# Binder replacements against Campylobacter NADPH-dependent 7-cyano-7-deazaguanine reductase

The target is NADPH-dependent 7-cyano-7-deazaguanine reductase from Campylobacter.

Target sequence: MRYGEKEIKEFDVENMEVWPNDAKNDYVIKITLPEFMCCCPRSGYPDFATIYLEYIPNKLVVELKAIKLYINTFMYRNVSHEASINEIYNTLKEKLDPKWIKVVGDFNPRGNVHTVIECRSDLVVPQ

Starting minibinder sequence: QEFESPEEMQEYLKREARRLHREGAPIEDYARLLRRFFKAFGYDPEAIEVFQEARQFIRQLQAQ

In silico complex, binder last:
């Protein structure tokens, strides 16, 4: 795909506001974002979730308004449960470069199925 | 503010979205507006089609 053919984006992740972590201790930041919404790419039905973000900061701490804005951009997205949470995880891991990060998407049940997606930087898959 | 049909709710959402746009409201206000529609009508197939039209309308407003 040629660079000049990009789609319109509402939020630029490069502009997500962060500030320096000046603390001398390691600590965990826990952020709950209860108003996540995206749409199923197959049916168009909205999917609602609570996002649980936990991380041990290295040099950077995310500004709360910026993370809220980023998460809300998914209201226009047609993405699966798995794809959305993995994208959020990869984006935040790259932007914050934390010592440890976990992103959990706890989706409202639909059709008698309850899906929880958990991404963790310490997850080990047996070889 | 009870609505008798998804179409009535859609027209309300469009008016509210235009108001939010004029006021320079943040994106989360639009997300909450769409959520209210879903809470009123749920997974009714006819309502889902109307919901998607409202979402598209809101997206186009924010691109202006």
């Amino acid at each position: 795909m040629r660079y000049g053919e990009k789609e319109i984006k509402e939020f630029d992740v490069e502009n997500m506001e962060v500030w320096p972590n000046d603390a001398k201790n390691d600590y965990v930041i826990k952020i709950t974002l209860p108003e996540f919404m995206c749409c199923c790419p197959r049916s168009g039905y909205p999917d609602f979730a609570t996002i649980y973000l936990e991380y041990i900061p290295n040099k950077l701490v995310v500004e709360l308004k910026a993370i809220k804005l980023y998460i809300n951009t998914f209201m226009y997205r047609n993405v699966s449960h798995e794809a959305s949470i993995n994208e959020i995880y990869n984006t935040l891991k790259e932007k914050l470069d934390p010592k440890w990060i976990k992103v959990v998407g706890d989706f409202n049940p639909r059709g008698n199925v309850h899906t929880v997606i958990e991404c963790r930087s310490d997850l080990v898959v047996p070889q | 503010q009870e609505f008798e049909s998804p179409e009535e709710m859609q027209e309300y959402l469009k008016r509210e979205a235009r108001r939010l746009h004029r006021e320079g409201a943040p994106i989360e206000d639009y997300a909450r507006l769409l959520r209210r529609f879903f809470k009123a009508f749920g997974y009714d197939p006819e309502a889902i089609e109307v919901f998607q039209e409202a979402r598209q309308f809101i997206r186009q407003l924010q691109a202006q």

All structures and outcomes here are computed predictions, untested by experiment.

## 1. E28→L and F51→N

The first mutant combines E28→L in the binder's second helix with F51→N in its third, and is predicted to impair binding severely. In the starting design, E28 forms a salt bridge with target K68, and F51 rests against target P46. The mutant has no reliable docked structure. Leucine cannot pair with a charge and asparagine offers little nonpolar surface, so either replacement could be responsible. The starting design is kept.

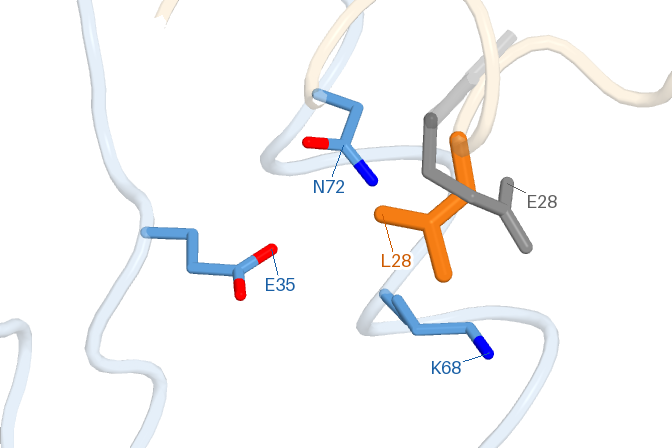
E28→L near target E35, K68 and N72, with the mutant laid onto the earlier pose; in close-ups the old side chain is gray, the new one orange and the target's residues blue. Throughout, dashed lines are the polar contacts of just the one model drawn; the discussion ignores those that don't recur across predictions.

## 2. E28→D and A31→I

With E28→D and A31→I, both in helix 2, the binder comes out ahead in the prediction. The shorter acid keeps the salt bridge to target K68, touches target E35 and adds a hydrogen bond to target N72. Where alanine reached only target M75, isoleucine also meets E35, F48 and N72, plausibly filling unused space.

Elsewhere, binder R35 gains a salt bridge to target E35, while binder Y43 loses touch with target Y45 and R110. The credit cannot be divided between the replacements, and both carry forward in the best design so far.

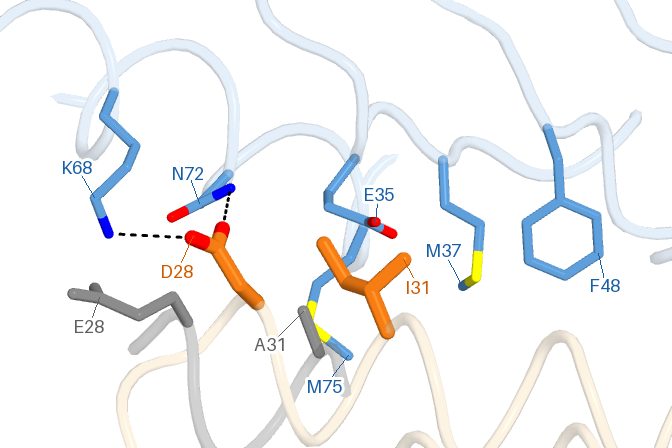
E28→D and A31→I among target E35, M37, F48, K68, N72 and M75.

## 3. R55→E and Q56→E

Placing R55→E and Q56→E in helix 3 gives a mutant far inferior by the score. Binder R55 lay against target C39 and Y76 and formed hydrogen bonds to N78 and the backbone of M75, whereas binder Q56 had no consistent partner. The mutant cannot be placed with confidence. Losing the long side chain at 55 is a likely cause, although the added negative charge may also matter. Neither replacement is kept.

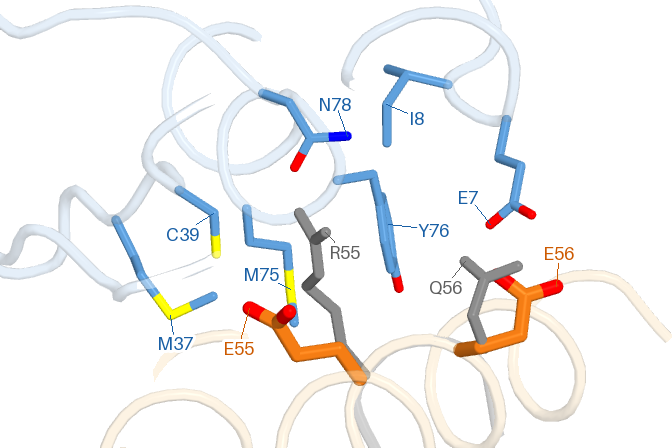
R55→E and Q56→E near target C39, M75, Y76 and N78, with the mutant laid onto the earlier pose.

## 4. F38→D and Q52→M

F38→D, in the loop after helix 2, and Q52→M, in helix 3, are together predicted to improve binding. The phenylalanine touched target Y45, P46 and F48. Aspartate retains only F48 of these, but forms a salt bridge with target R110. Methionine trades glutamine's hydrogen bond to the backbone of target G44 for simple packing against that residue.

Helix 2 also gains contacts: binder I31 with target M37, binder L34 with target F48, and binder R35 with the backbone of target P34. The charge pair, the closer fit or both may explain the gain. This mutant becomes the best design so far.

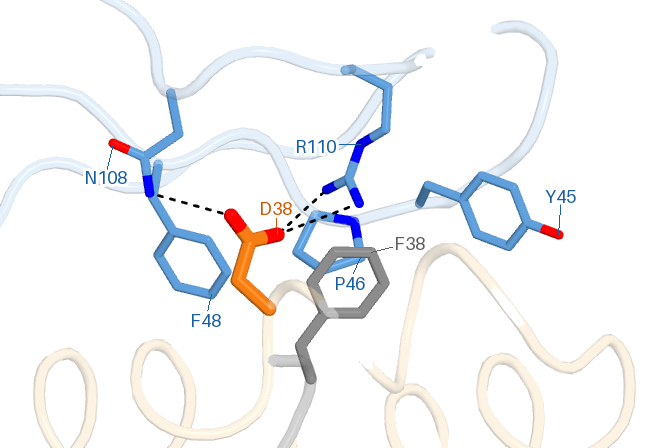
F38→D beside target Y45, P46, F48 and R110.

## 5. D38→I and F51→M

The mutant bearing D38→I in the loop and F51→M in helix 3 falls far behind in the prediction. No trustworthy complex emerges. Isoleucine cannot reproduce the salt bridge to target R110, and methionine removes the ring that lay on target P46. Both mutants lacking binder F51 have fared badly, which suggests that the ring matters, though each carried another replacement. This pair is discarded.

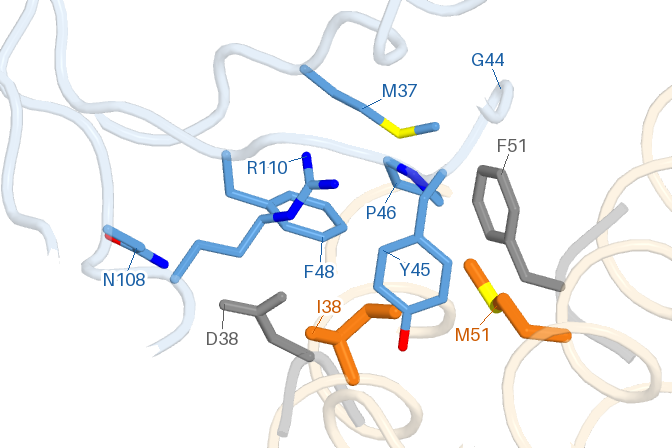
D38→I and F51→M near target Y45, P46, F48 and R110.

## 6. Y30→F and I31→V

Trimming helix 2 with Y30→F and I31→V is predicted to impair binding greatly. Binder residue 30 only grazes target M75 in either form, and valine meets the same target residues as isoleucine: E35, M37, F48 and M75. The binder shifts on the target, however. The contacts do not explain the loss; a looser fit around valine or the missing tyrosine hydroxyl might. Y30 and I31 stay.

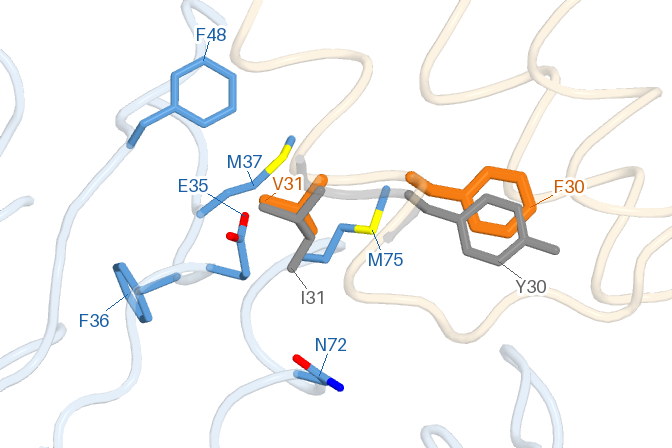
Y30→F and I31→V near target E35, M37, F48 and M75.

## 7. I48→D and M52→H

A mutant with I48→D and M52→H in helix 3 is inferior by the score. The partners are unchanged, with binder residue 48 on target Y45 and binder residue 52 on target G44. Polar groups pay a price for shedding water, and here they gain no hydrogen bond to the target in return, which may explain the decline. Both replacements are dropped.

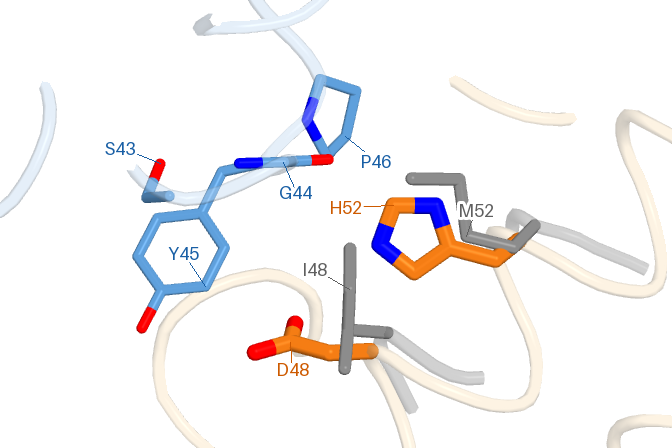
I48→D and M52→H beside target G44 and Y45.

## 8. D38→K

Reversing the loop's charge with D38→K alone puts the binder far behind in the prediction. Lysine keeps the contact with target F48, reaches Y45 and forms a hydrogen bond to the backbone of P46, but the salt bridge with target R110 disappears. A positive side chain is probably ill suited to the neighborhood of that arginine, whatever else it touches. D38 is retained.

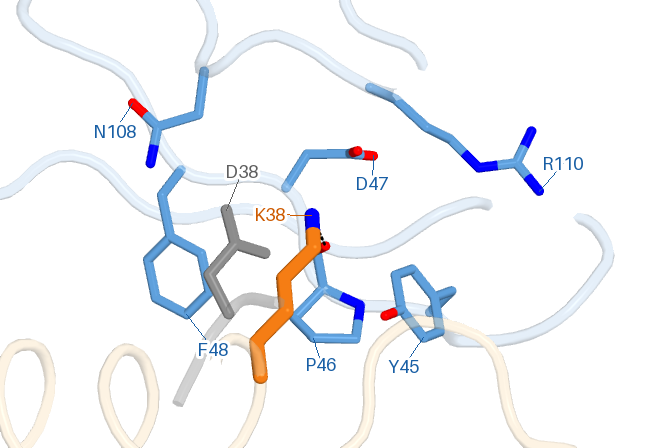
D38→K near target Y45, P46, F48 and R110.

## 9. D28→H

On its own, D28→H in helix 2 is predicted to impair binding. Histidine still lies against target E35 and K68, but makes neither the salt bridge to K68 nor the hydrogen bond to N72. The site appears to reward aspartate's charge and hydrogen bonding beyond mere occupancy, and D28 stays.

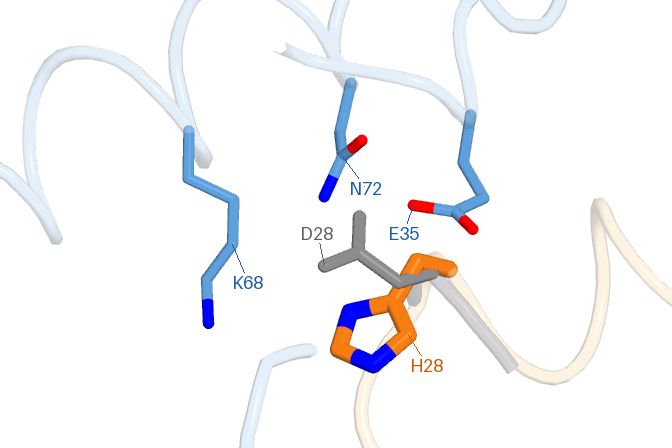
D28→H beside target E35, K68 and N72.

## 10. F41→G and A63→V

Combining F41→G in the loop with A63→V near the end of helix 3 yields a far inferior design by the score. Neither original residue held a lasting contact with the target. Now glycine makes a backbone-to-backbone hydrogen bond with target G111, and valine touches target R2. These gains do not account for the result. Removing the ring may loosen the binder's own structure, but that is conjecture. The pair is set aside.

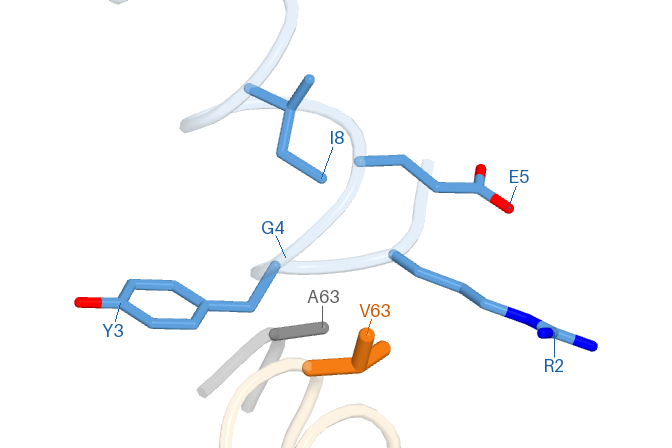
A63→V near target R2, Y3 and G4.

## 11. R35→Y and G42→Y

Introducing R35→Y in helix 2 and G42→Y in the loop is predicted to impair binding sharply. Binder R35 formed a salt bridge with target E35, bonded to the backbone of P34 and lay along F48. The tyrosine touches E35, F36 and F48 and bonds to the F36 backbone, but offers no charge. Binder Y42 presses on target R110, which glycine hardly reached, and its backbone bonds to target Y45.

The binder moves, and its I31 and L34 both leave target F48. The lost charge pair and the displaced helix plausibly outweigh the new contacts. Neither tyrosine is kept.

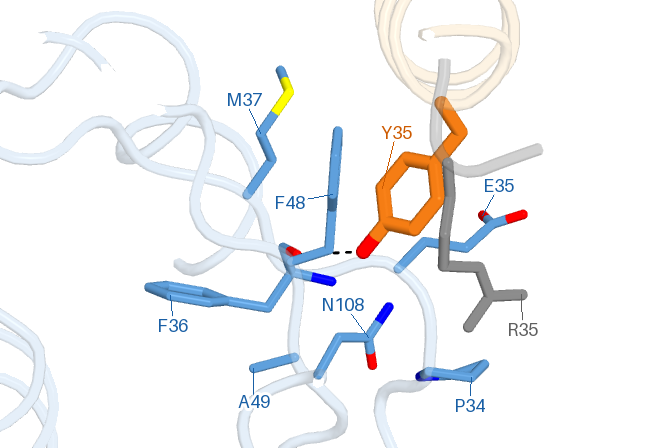
R35→Y among target P34, E35, F36 and F48.

## 12. D28→E and R35→Y

When D28→E accompanies R35→Y in helix 2, the mutant comes out far behind in the prediction. Glutamate preserves the salt bridge with target K68 but loses the hydrogen bond to N72. Tyrosine stays on target F48 and bonds to N108, giving up arginine's links to E35 and the P34 backbone. Losing binder R35 is common to this mutant and the previous one, which points to its importance without isolating it. The best design so far stands.

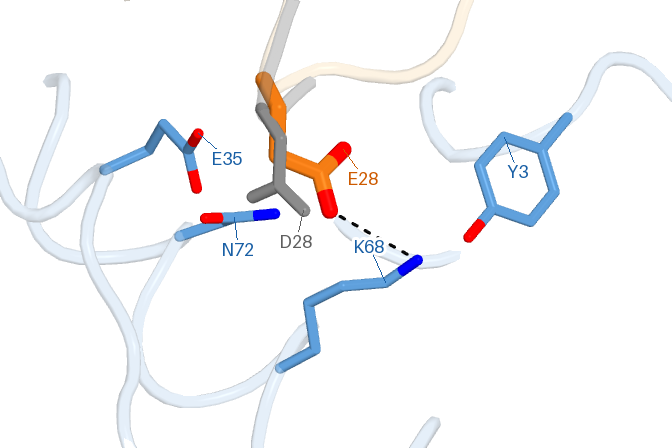
D28→E beside target E35, K68 and N72.

## 13. F41→L

The single loop replacement F41→L is inferior by the score. Leucine reaches target Y45 and P46, whereas phenylalanine had no regular partner on the target, so the contacts leave the decline unexplained. As with glycine here, the missing ring may have served to support the binder's own loop. F41 remains.

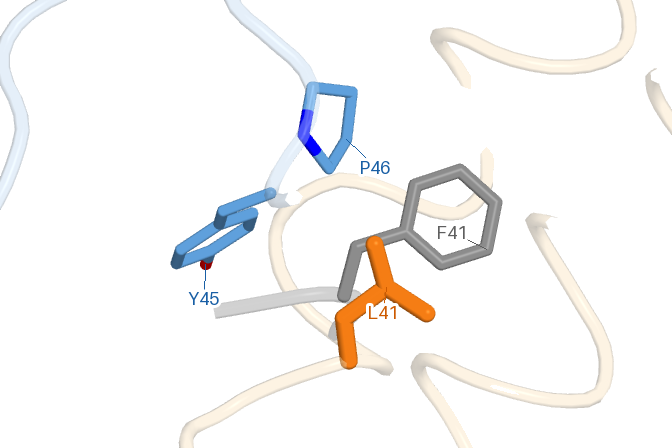
F41→L beside target Y45 and P46.

## 14. R35→H and R55→G

R35→H in helix 2, joined with R55→G in helix 3, is predicted to impair binding heavily. The model finds no dependable arrangement for the complex. Histidine is shorter than arginine and mostly neutral, making it a poor partner for target E35. Glycine leaves no side chain to cover target C39 and Y76, and tends to destabilize helices. Either could contribute, and neither goes forward.

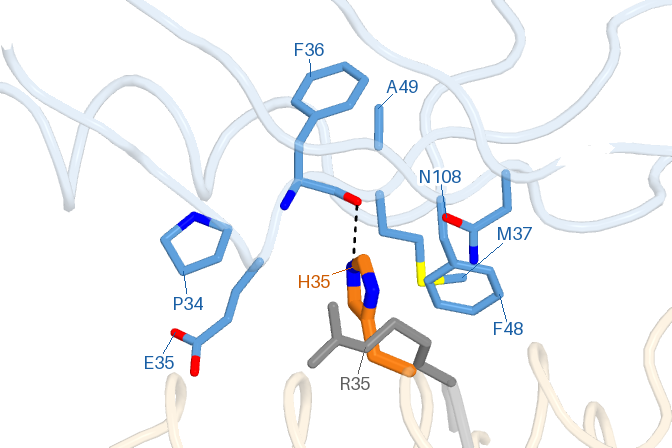
R35→H near target P34, E35 and F48.

## 15. R32→M

With R32→M in helix 2, the binder comes out behind in the prediction. Methionine still touches target E35 but cannot form arginine's salt bridge with it. Since a long side chain remains in contact, the missing charge is the likely cause. R32 is kept.

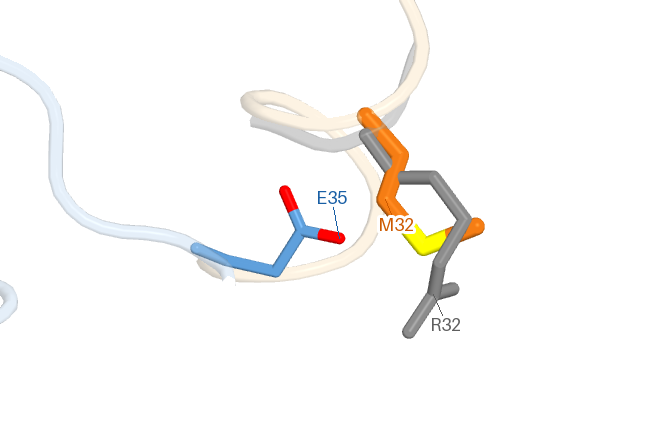
R32→M beside target E35.

## 16. R32→H

At the same position, R32→H is inferior by the score. Histidine both touches target E35 and forms a hydrogen bond with it, yet the salt bridge is again absent. Together with the methionine mutant, this suggests that neither packing nor a neutral hydrogen bond substitutes for the charge pair. Arginine stays.

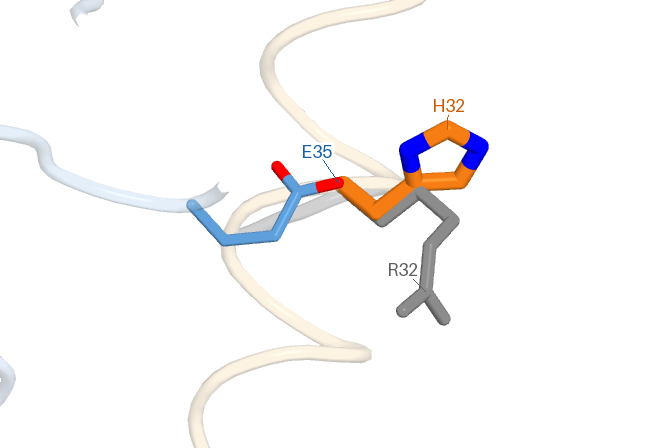
R32→H beside target E35.

## 17. R55→F

The lone replacement R55→F in helix 3 is predicted to improve binding. Phenylalanine gives up the hydrogen bond to the backbone of target M75, keeps the contacts with C39 and Y76, and adds M37 and P46. This largely nonpolar patch seems to want bulk rather than positive charge, consistent with the poor showing of the mutants carrying glutamate or glycine here.

Elsewhere, binder P26 meets target Y3 and binder I27 meets target M75, while binder D28 now lies close to the like charge of target E35. The replacement is kept.

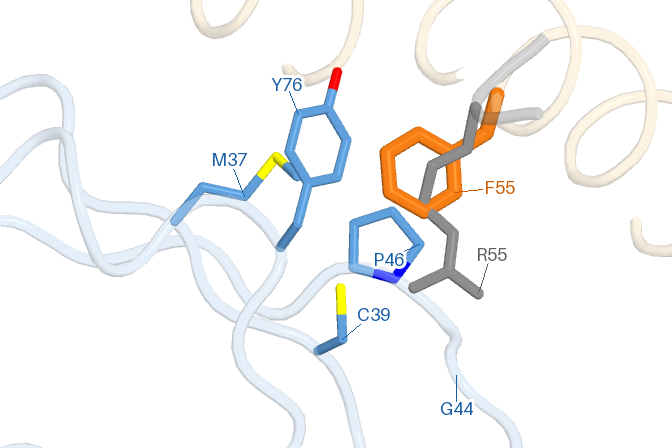
R55→F among target M37, C39, P46 and Y76, with the old binder laid onto the new pose.

## The resulting design

Mutant 17 is the best design overall, carrying E28→D, A31→I, F38→D, Q52→M and R55→F. It comes out far ahead of the starting design in the prediction, and its interface is modelled with confidence.

Final sequence: QEFESPEEMQEYLKREARRLHREGAPIDDYIRLLRRFDKAFGYDPEAIEVFMEAFQFIRQLQAQ

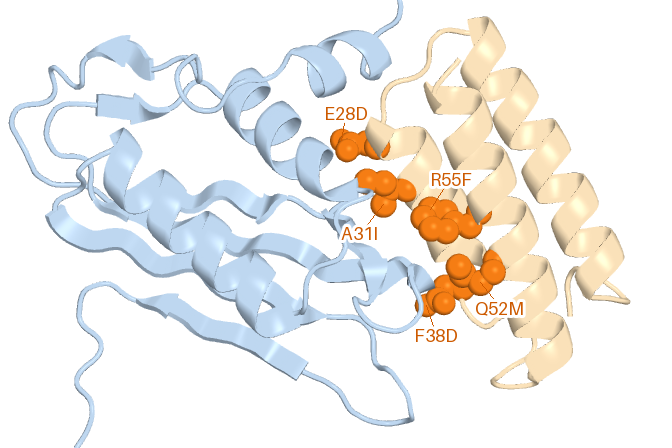
The whole final complex, with the target pale blue, the binder pale orange and the side chains that differ from the start as orange spheres.

## What this target wants from a binder

The predictions favor substantial nonpolar side chains over the target's M37, P46, F48 and Y76. Binder I31, L34, F51 and F55 supply them, with the clearest evidence for the ring at 55. Binder I48 and M52 extend this cover to target G44 and Y45, where a more polar pair fares worse.

Around that patch, the predictions favor arginines at binder positions 32 and 35, both paired with target E35, and aspartates at 28 and 38. The aspartates' earlier salt bridges to target K68 and R110 do not appear in the final model. There, D28 touches K68 and bonds to N72, while D38 bonds to target Y45.

The predictions disfavor neutral residues in place of the two arginines, histidine at 28, lysine at 38 and removal of the ring at 41. Mutants that shrink 31, 51 or 55 also fare badly, though always alongside another replacement. Extra contacts alone are a poor guide, since several mutants gain them and still fall behind in the prediction.